Biochemist: How does a nanobody grip a site made mostly of nonpolar side chains and exposed backbone, with only a few charges? The target is hydroxymyristoyl-ACP dehydratase from Bacteroidales.

The target sequence is: MDNIVDLIPQRAPIIMVDEFMGMEGNHSKTRLLVKEENIFVNDGLLTECGLIEHIAQSAAARVGFIFKHKNLPIPIGYIGAVNDFILLSNPKKGDLIVTDIEIITEVLNITLIQAHCYVENELVASSKMKIFLETNEA

The starting nanobody is: QVQLQESGGGLVQAGGSLRLSCAASGNISSLLFVGWYRQAPGKEREFVAGILGSGTYYADSVKGRFTISRDNAKNTVYLQMNSLKPEDTAVYYCAATRAGAWYMYWGQGTQVTVSS

Predicted structure:
């Protein structure tokens, strides 16, 4: 199992993914235990900003996994748009979030993903995101 | 694209103070997170202090001694380090990220040496 810091560039205290759980086909899964001390937790609840960051880092972890296992440099990427964000409930401290990232479309340097976030197998949030990969200019 | 340049490091006696500066080439007010990390010889890089939105955050080992601040007009982040100890000796790095970005911007580092 890969260490998350080998897959994504974020470091404590802004890491919002504990583990990349793997991928199959166009799906990947990540998890995050919501801790009280998480800097995106306010009054015991994970904020929308923190949840969006978690989704973004989950997508980055998939890309990091793919490139690392091809022995290639992990590309730089950006969230270009967040669409259809739906928050059904705010995860709270102690919750374990399991997030599915599905690749909808890949065209050139643009990837559209669908994210579904679950706590105890109940959907708590979903969103689509457009992700842009930069060309490597070292 | 944000480029970060640290300055203000040096040699100081235990109990002394230093102020580190991190000049940014981009608008720091638009960043999700800006902060300071440090790496001592033979150790992994560790978080020191950071700003997320309007909040400030500190590693337990520096609480009460270090203060992070930013000056958006000067596009600069500061780390005021007081009551320095030999264990604070390290290379200090400025770091930043935007919301949803898959990278962290890092500076080149500045050496802080605290002699007993």
């Amino acid at each position: 199992m890969d260490n998350i810091v080998d897959l994504i560039p974020q470091r404590a205290p802004i890491i919002m993914v504990d583990e990349f759980m793997g991928m199959e086909g166009n799906h990947s899964k990540t998890r995050l235990l919501v801790k009280e001390e998480n800097i995106f937790v306010n009054d015991g609840l994970l904020t929308e900003c923190g949840l969006i960051e978690h989704i973004a880092q989950s997508a980055a972890a998939r890309v990091g996994f793919i490139f690392k296992h091809k022995n290639l440099p992990i590309p730089i990427g950006y969230i270009g748009a967040v669409n259809d964000f739906i928050l059904l409930s705010n995860p709270k401290k102690g919750d374990l979030i399991v997030t599915d990232i599905e690749i909808i479309t890949e065209v050139l340097n643009i990837t559209l993903i669908q994210a579904h976030c679950y706590v105890e197998n109940e959907l708590v949030a979903s969103s689509k995101m457009k992700i842009f990969l930069e060309t490597n200019e070292a | 694209q944000v480029q970060l340049q640290e300055s203000g490091g040096g040699l100081v006696q235990a109990g002394g103070s230093l102020r580190l500066s991190c000049a940014a080439s981009g608008n720091i007010s638009s960043l999700l997170f800006v902060g300071w990390y440090r790496q001592a010889p033979g150790k992994e890089r560790e978080f020191v202090a950071g700003i997320l939105g309007s909040g400030t955050y500190y590693a337990d080992s520096v609480k009460g001694r270090f203060t992070i601040s930013r000056d958006n007009a000067k596009n600069t982040v500061y780390l005021q380090m007081n009551s320095l100890k030999p264990e604070d000796t390290a290379v200090y790095y400025c770091a930043a990220t935007r919301a949803g970005a898959w990278y962290m911007y890092w500076g080149q580092g500045t050496q802080v040496t605290v002699s007993s």

Structural biologist: It has to cover greasy surface while satisfying the polar groups it buries. All structures and outcomes here are computed, with the predicted interface being judged, and none is measured. Numbering runs sequentially along each chain, without an antibody scheme.

Biochemist: The first trial is W102F, in the nanobody's CDR3. How does it fare?

Structural biologist: It comes out ahead in the prediction and becomes the best design so far. Phenylalanine gives up tryptophan's hydrogen bond to the target's A56 backbone and its contact with V63, but reaches I79 while keeping A59, A60, G77, I131 and L133. The smaller ring probably fits this nonpolar pocket better.

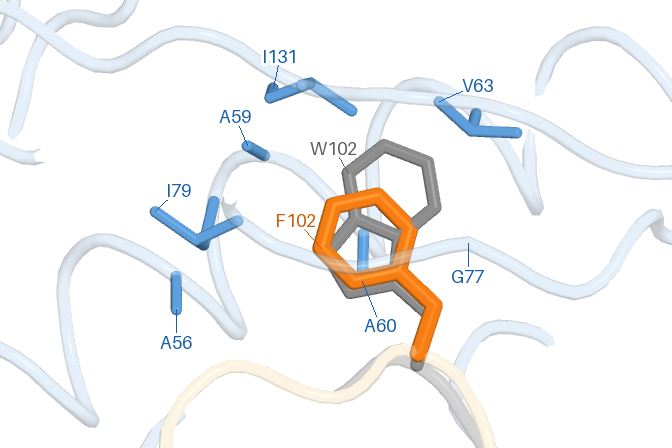
W102F beside A56, A59, A60 and I79, with the old side chain gray, the new one orange and target residues blue. Here and below, any dashes link polar atoms that lie close in one sampled model; the text counts only contacts that most of the models share.

Biochemist: What about T97R, also in CDR3?

Structural biologist: It ranks far lower. Threonine only grazes the target's I14, yet with arginine the complex cannot be placed reliably. A long, charged side chain may be hard to accommodate here.

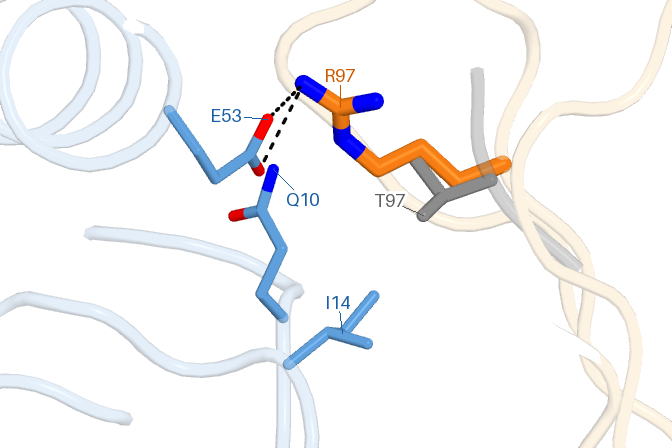
T97R with target residues Q10, I14 and E53.

Biochemist: And F33R, in CDR1?

Structural biologist: That is predicted to be very harmful. Phenylalanine rests against the target's P13, I14 and I39, a greasy patch that presumably suits a charge poorly. With arginine, no dependable binding arrangement emerges.

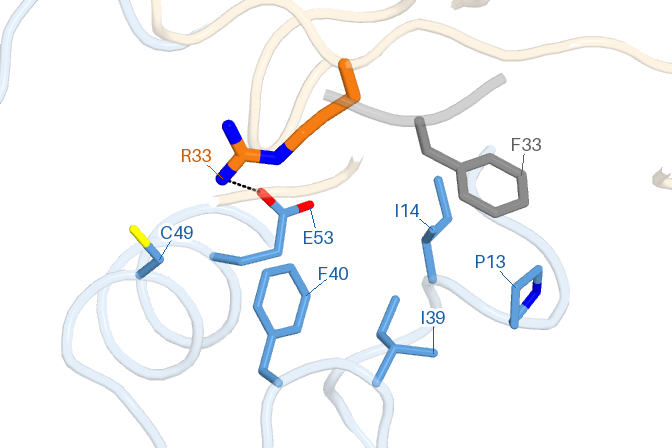
F33R with target residues P13, I14 and I39.

Biochemist: What does L52H do in CDR2?

Structural biologist: It is predicted to boost binding greatly, and is carried forward. Histidine lies against the target's I39 and F40, just as leucine does, so the contacts don't explain the gain. Its flat, partly polar ring may suit that surface better.

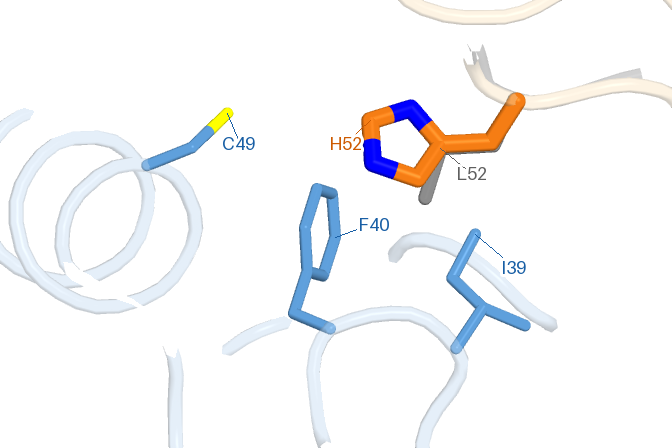
L52H with target residues I39 and F40.

Biochemist: How does A99L in CDR3 compare?

Structural biologist: It is superior by the score and joins the best design so far. Alanine hardly reaches the target's E53, whereas leucine settles against both I52 and E53. The added coverage probably outweighs the contact lost between the nanobody's T97 and the target's I14.

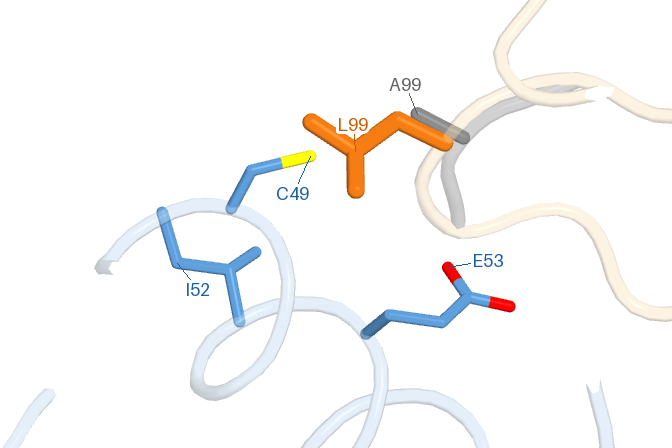
A99L with target residues I52 and E53.

Biochemist: And G100A, next door?

Structural biologist: It comes out far behind in the prediction. The backbone hydrogen bonds to the target's E53 and I79 persist, and the new methyl touches I79. No lost contact explains it, but the methyl may crowd the site or strain a conformation that glycine adopts easily.

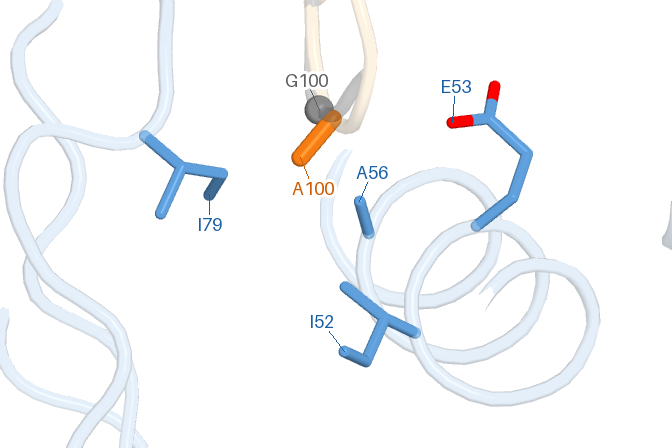
G100A with target residues E53 and I79.

Biochemist: What happens with Y103Q, further along CDR3?

Structural biologist: It is predicted to be harmless but no gain, so tyrosine stays. Glutamine keeps the contact with the target's I76 and loses G77, suggesting that a ring is optional here.

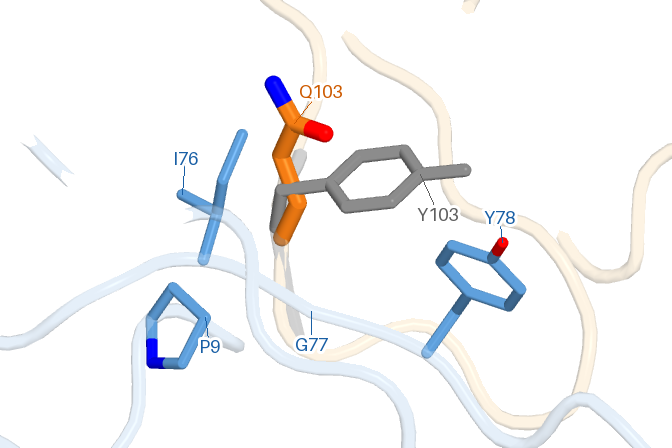
Y103Q with target residues I76 and G77.

Biochemist: And Y103W?

Structural biologist: That ranks lower. Tryptophan also keeps I76 and loses G77, so those contacts can't distinguish it from glutamine. Its bulk may be the difficulty.

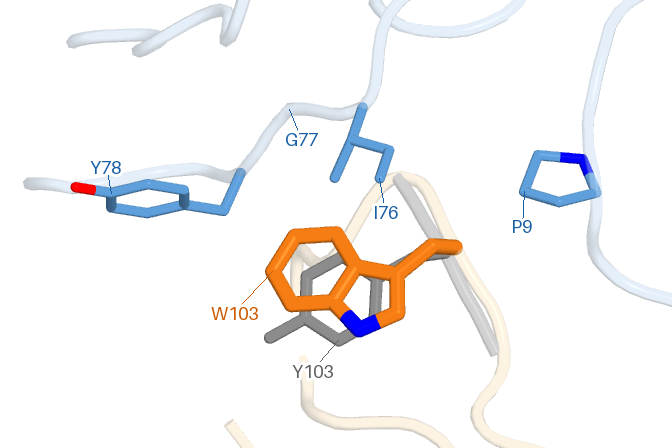
Y103W with target residues I76 and G77.

Biochemist: Back in CDR2, what about H52S?

Structural biologist: It is predicted to diminish binding. Serine has no lasting contact where histidine covers the target's I39 and F40, and the nanobody's F33 loses I39 too. A new hydrogen bond from the nanobody's S54 to the I39 backbone apparently fails to compensate.

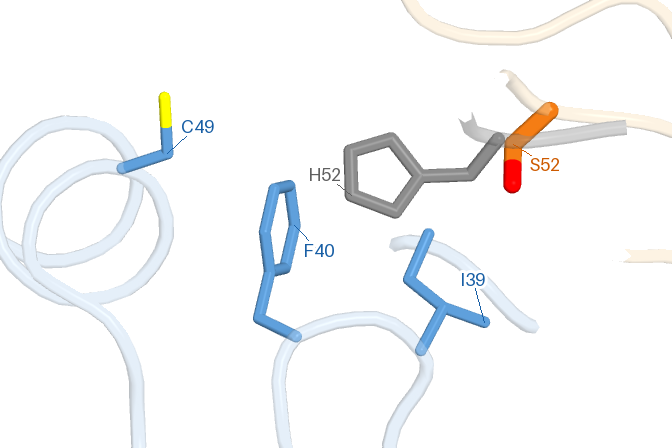
H52S with target residues I39 and F40.

Biochemist: How does F102W fare in the current background?

Structural biologist: The reversal is inferior by the score. Tryptophan regains V63 and the A56 hydrogen bond on the target but loses Y78 and I79. The nanobody's Y103 and M104 also lose the target's G77 and P9, respectively, as though the larger ring shifts the loop.

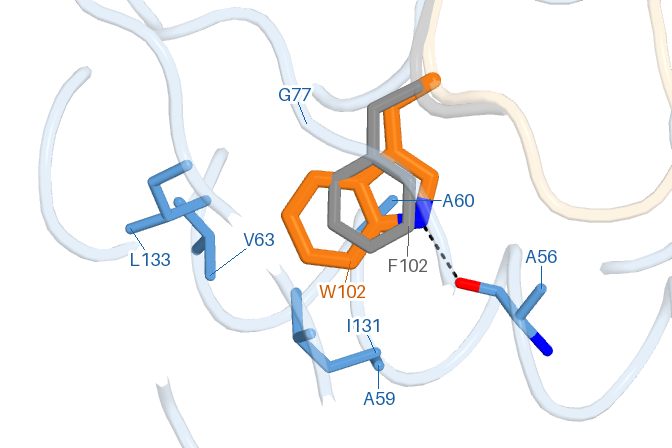
F102W with target residues A56, V63 and G77.

Biochemist: What about T97D?

Structural biologist: It is predicted to be very harmful. Aspartate, like arginine, leaves the placement of the complex uncertain. Threonine's touch on the target's I14 is faint, so the likelier problem is putting either charge in this spot.

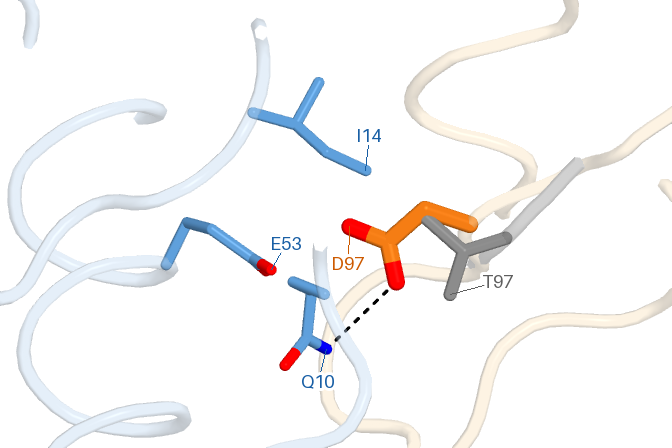
T97D with target residues Q10, I14 and E53.

Biochemist: And H52Y?

Structural biologist: It comes out behind in the prediction, although tyrosine keeps the target's I39 and F40 and adds C49. Histidine outranks leucine, serine and tyrosine, perhaps through its particular size and polarity. More contact alone is not enough.

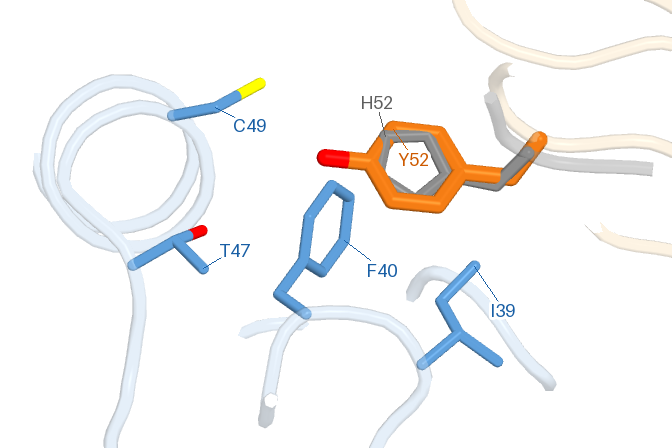
H52Y with target residues I39, F40 and C49.

Biochemist: What does A101P do in CDR3?

Structural biologist: It ranks much lower. The backbone hydrogen bond to the target's Q10 survives, and the nanobody's F102 even gains V63, so the contacts offer no clear cause. Proline may constrain this stretch of loop unfavorably.

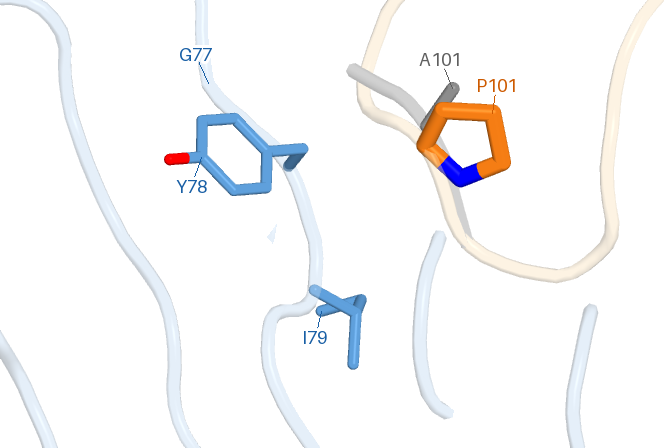
A101P with target residues G77, Y78 and I79.

Biochemist: And M104L, in the same loop?

Structural biologist: It is predicted to diminish binding sharply. Both side chains meet the target's P9, Q10 and I14, which leaves the drop unexplained. Flexible, unbranched methionine may follow a contour that leucine cannot.

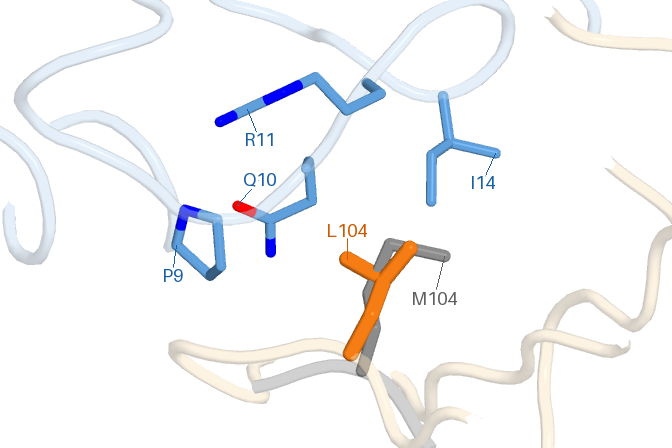
M104L with target residues P9, Q10 and I14.

Biochemist: How about L32A, in CDR1?

Structural biologist: It is far inferior by the score. Leucine leans on the target's F40 and E53, while alanine holds on to neither. The nanobody's L99 trades I52 for F40, and its F33 loses I39, so L32 seems to support its neighbors' packing too.

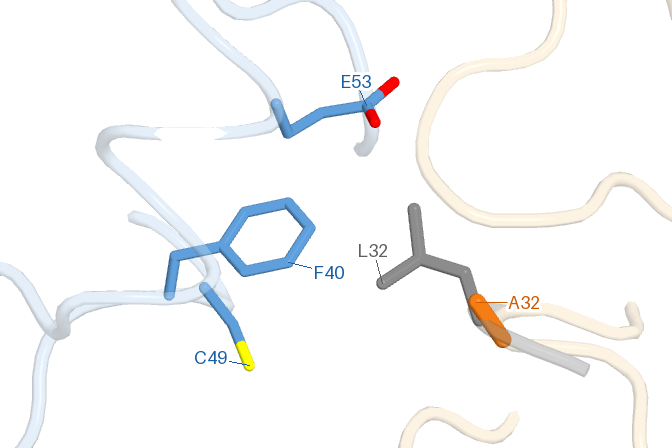
L32A with target residues F40 and E53.

Biochemist: And F33L?

Structural biologist: That comes out well behind in the prediction. Leucine keeps the target's I14 but misses P13 and I39. Being nonpolar seems insufficient without the breadth of the ring.

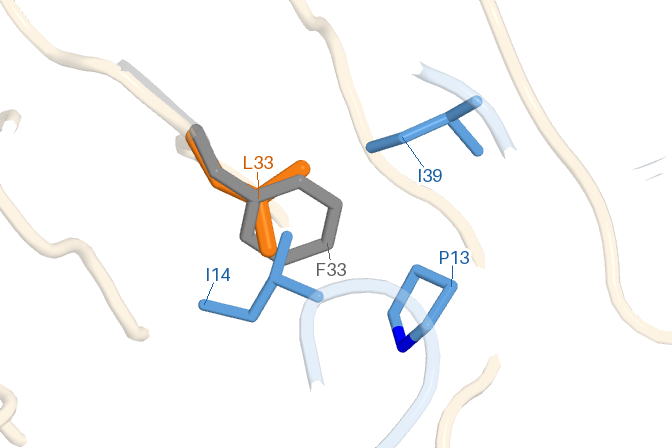
F33L with target residues P13, I14 and I39.

Biochemist: What does F102Q do?

Structural biologist: It is predicted to be strongly harmful. Glutamine hydrogen-bonds to the target's A56 backbone and retains A60 and G77, but abandons A59, Y78, I79, I131 and L133. As with tryptophan, that bond seems a poor exchange for phenylalanine's fit.

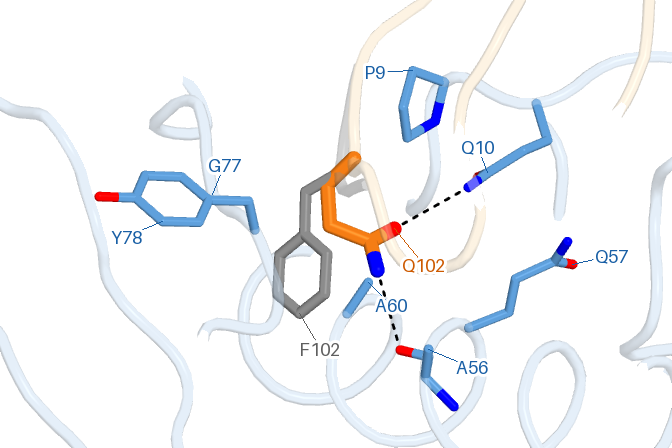
F102Q with target residues A56, A60, G77 and Y78.

Biochemist: Which design is best overall?

Structural biologist: L52H/A99L/W102F ranks far higher than the start, and its interface is predicted with confidence.

Its sequence is: QVQLQESGGGLVQAGGSLRLSCAASGNISSLLFVGWYRQAPGKEREFVAGIHGSGTYYADSVKGRFTISRDNAKNTVYLQMNSLKPEDTAVYYCAATRLGAFYMYWGQGTQVTVSS

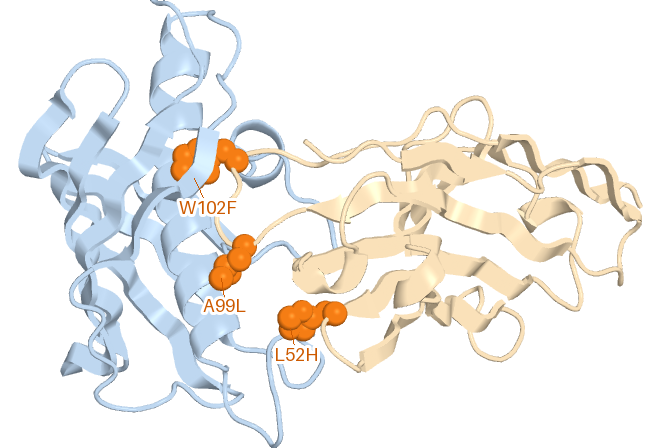
The final complex, with the target pale blue, the nanobody pale orange and the side chains that differ from the start as orange spheres.

Biochemist: So what does this target want from a binder?

Structural biologist: The predictions favor closely fitted side chains around a backbone anchor. In CDR3, the nanobody's G100, A101 and F102 make backbone hydrogen bonds to the target's E53, I79, Q10 and G77. Phenylalanine at 102 fills the nonpolar pocket, leucine at 99 covers the target's I52 and E53, and methionine at 104 fits against P9, Q10 and I14.

In CDR1 and CDR2, they favor leucine at 32, phenylalanine at 33 and histidine at 52, which together cover the target's P13, I14, I39 and F40. The nanobody's Y37, F47 and Y57 also make contact, but are untested. Position 103 accepts tyrosine or glutamine.

They disfavor charge at 97, arginine at 33, smaller side chains at 32, 33 and 52, and larger rings at 52, 102 and 103. Even a methyl at 100 is costly in the prediction, as are proline at 101, glutamine at 102 and leucine at 104.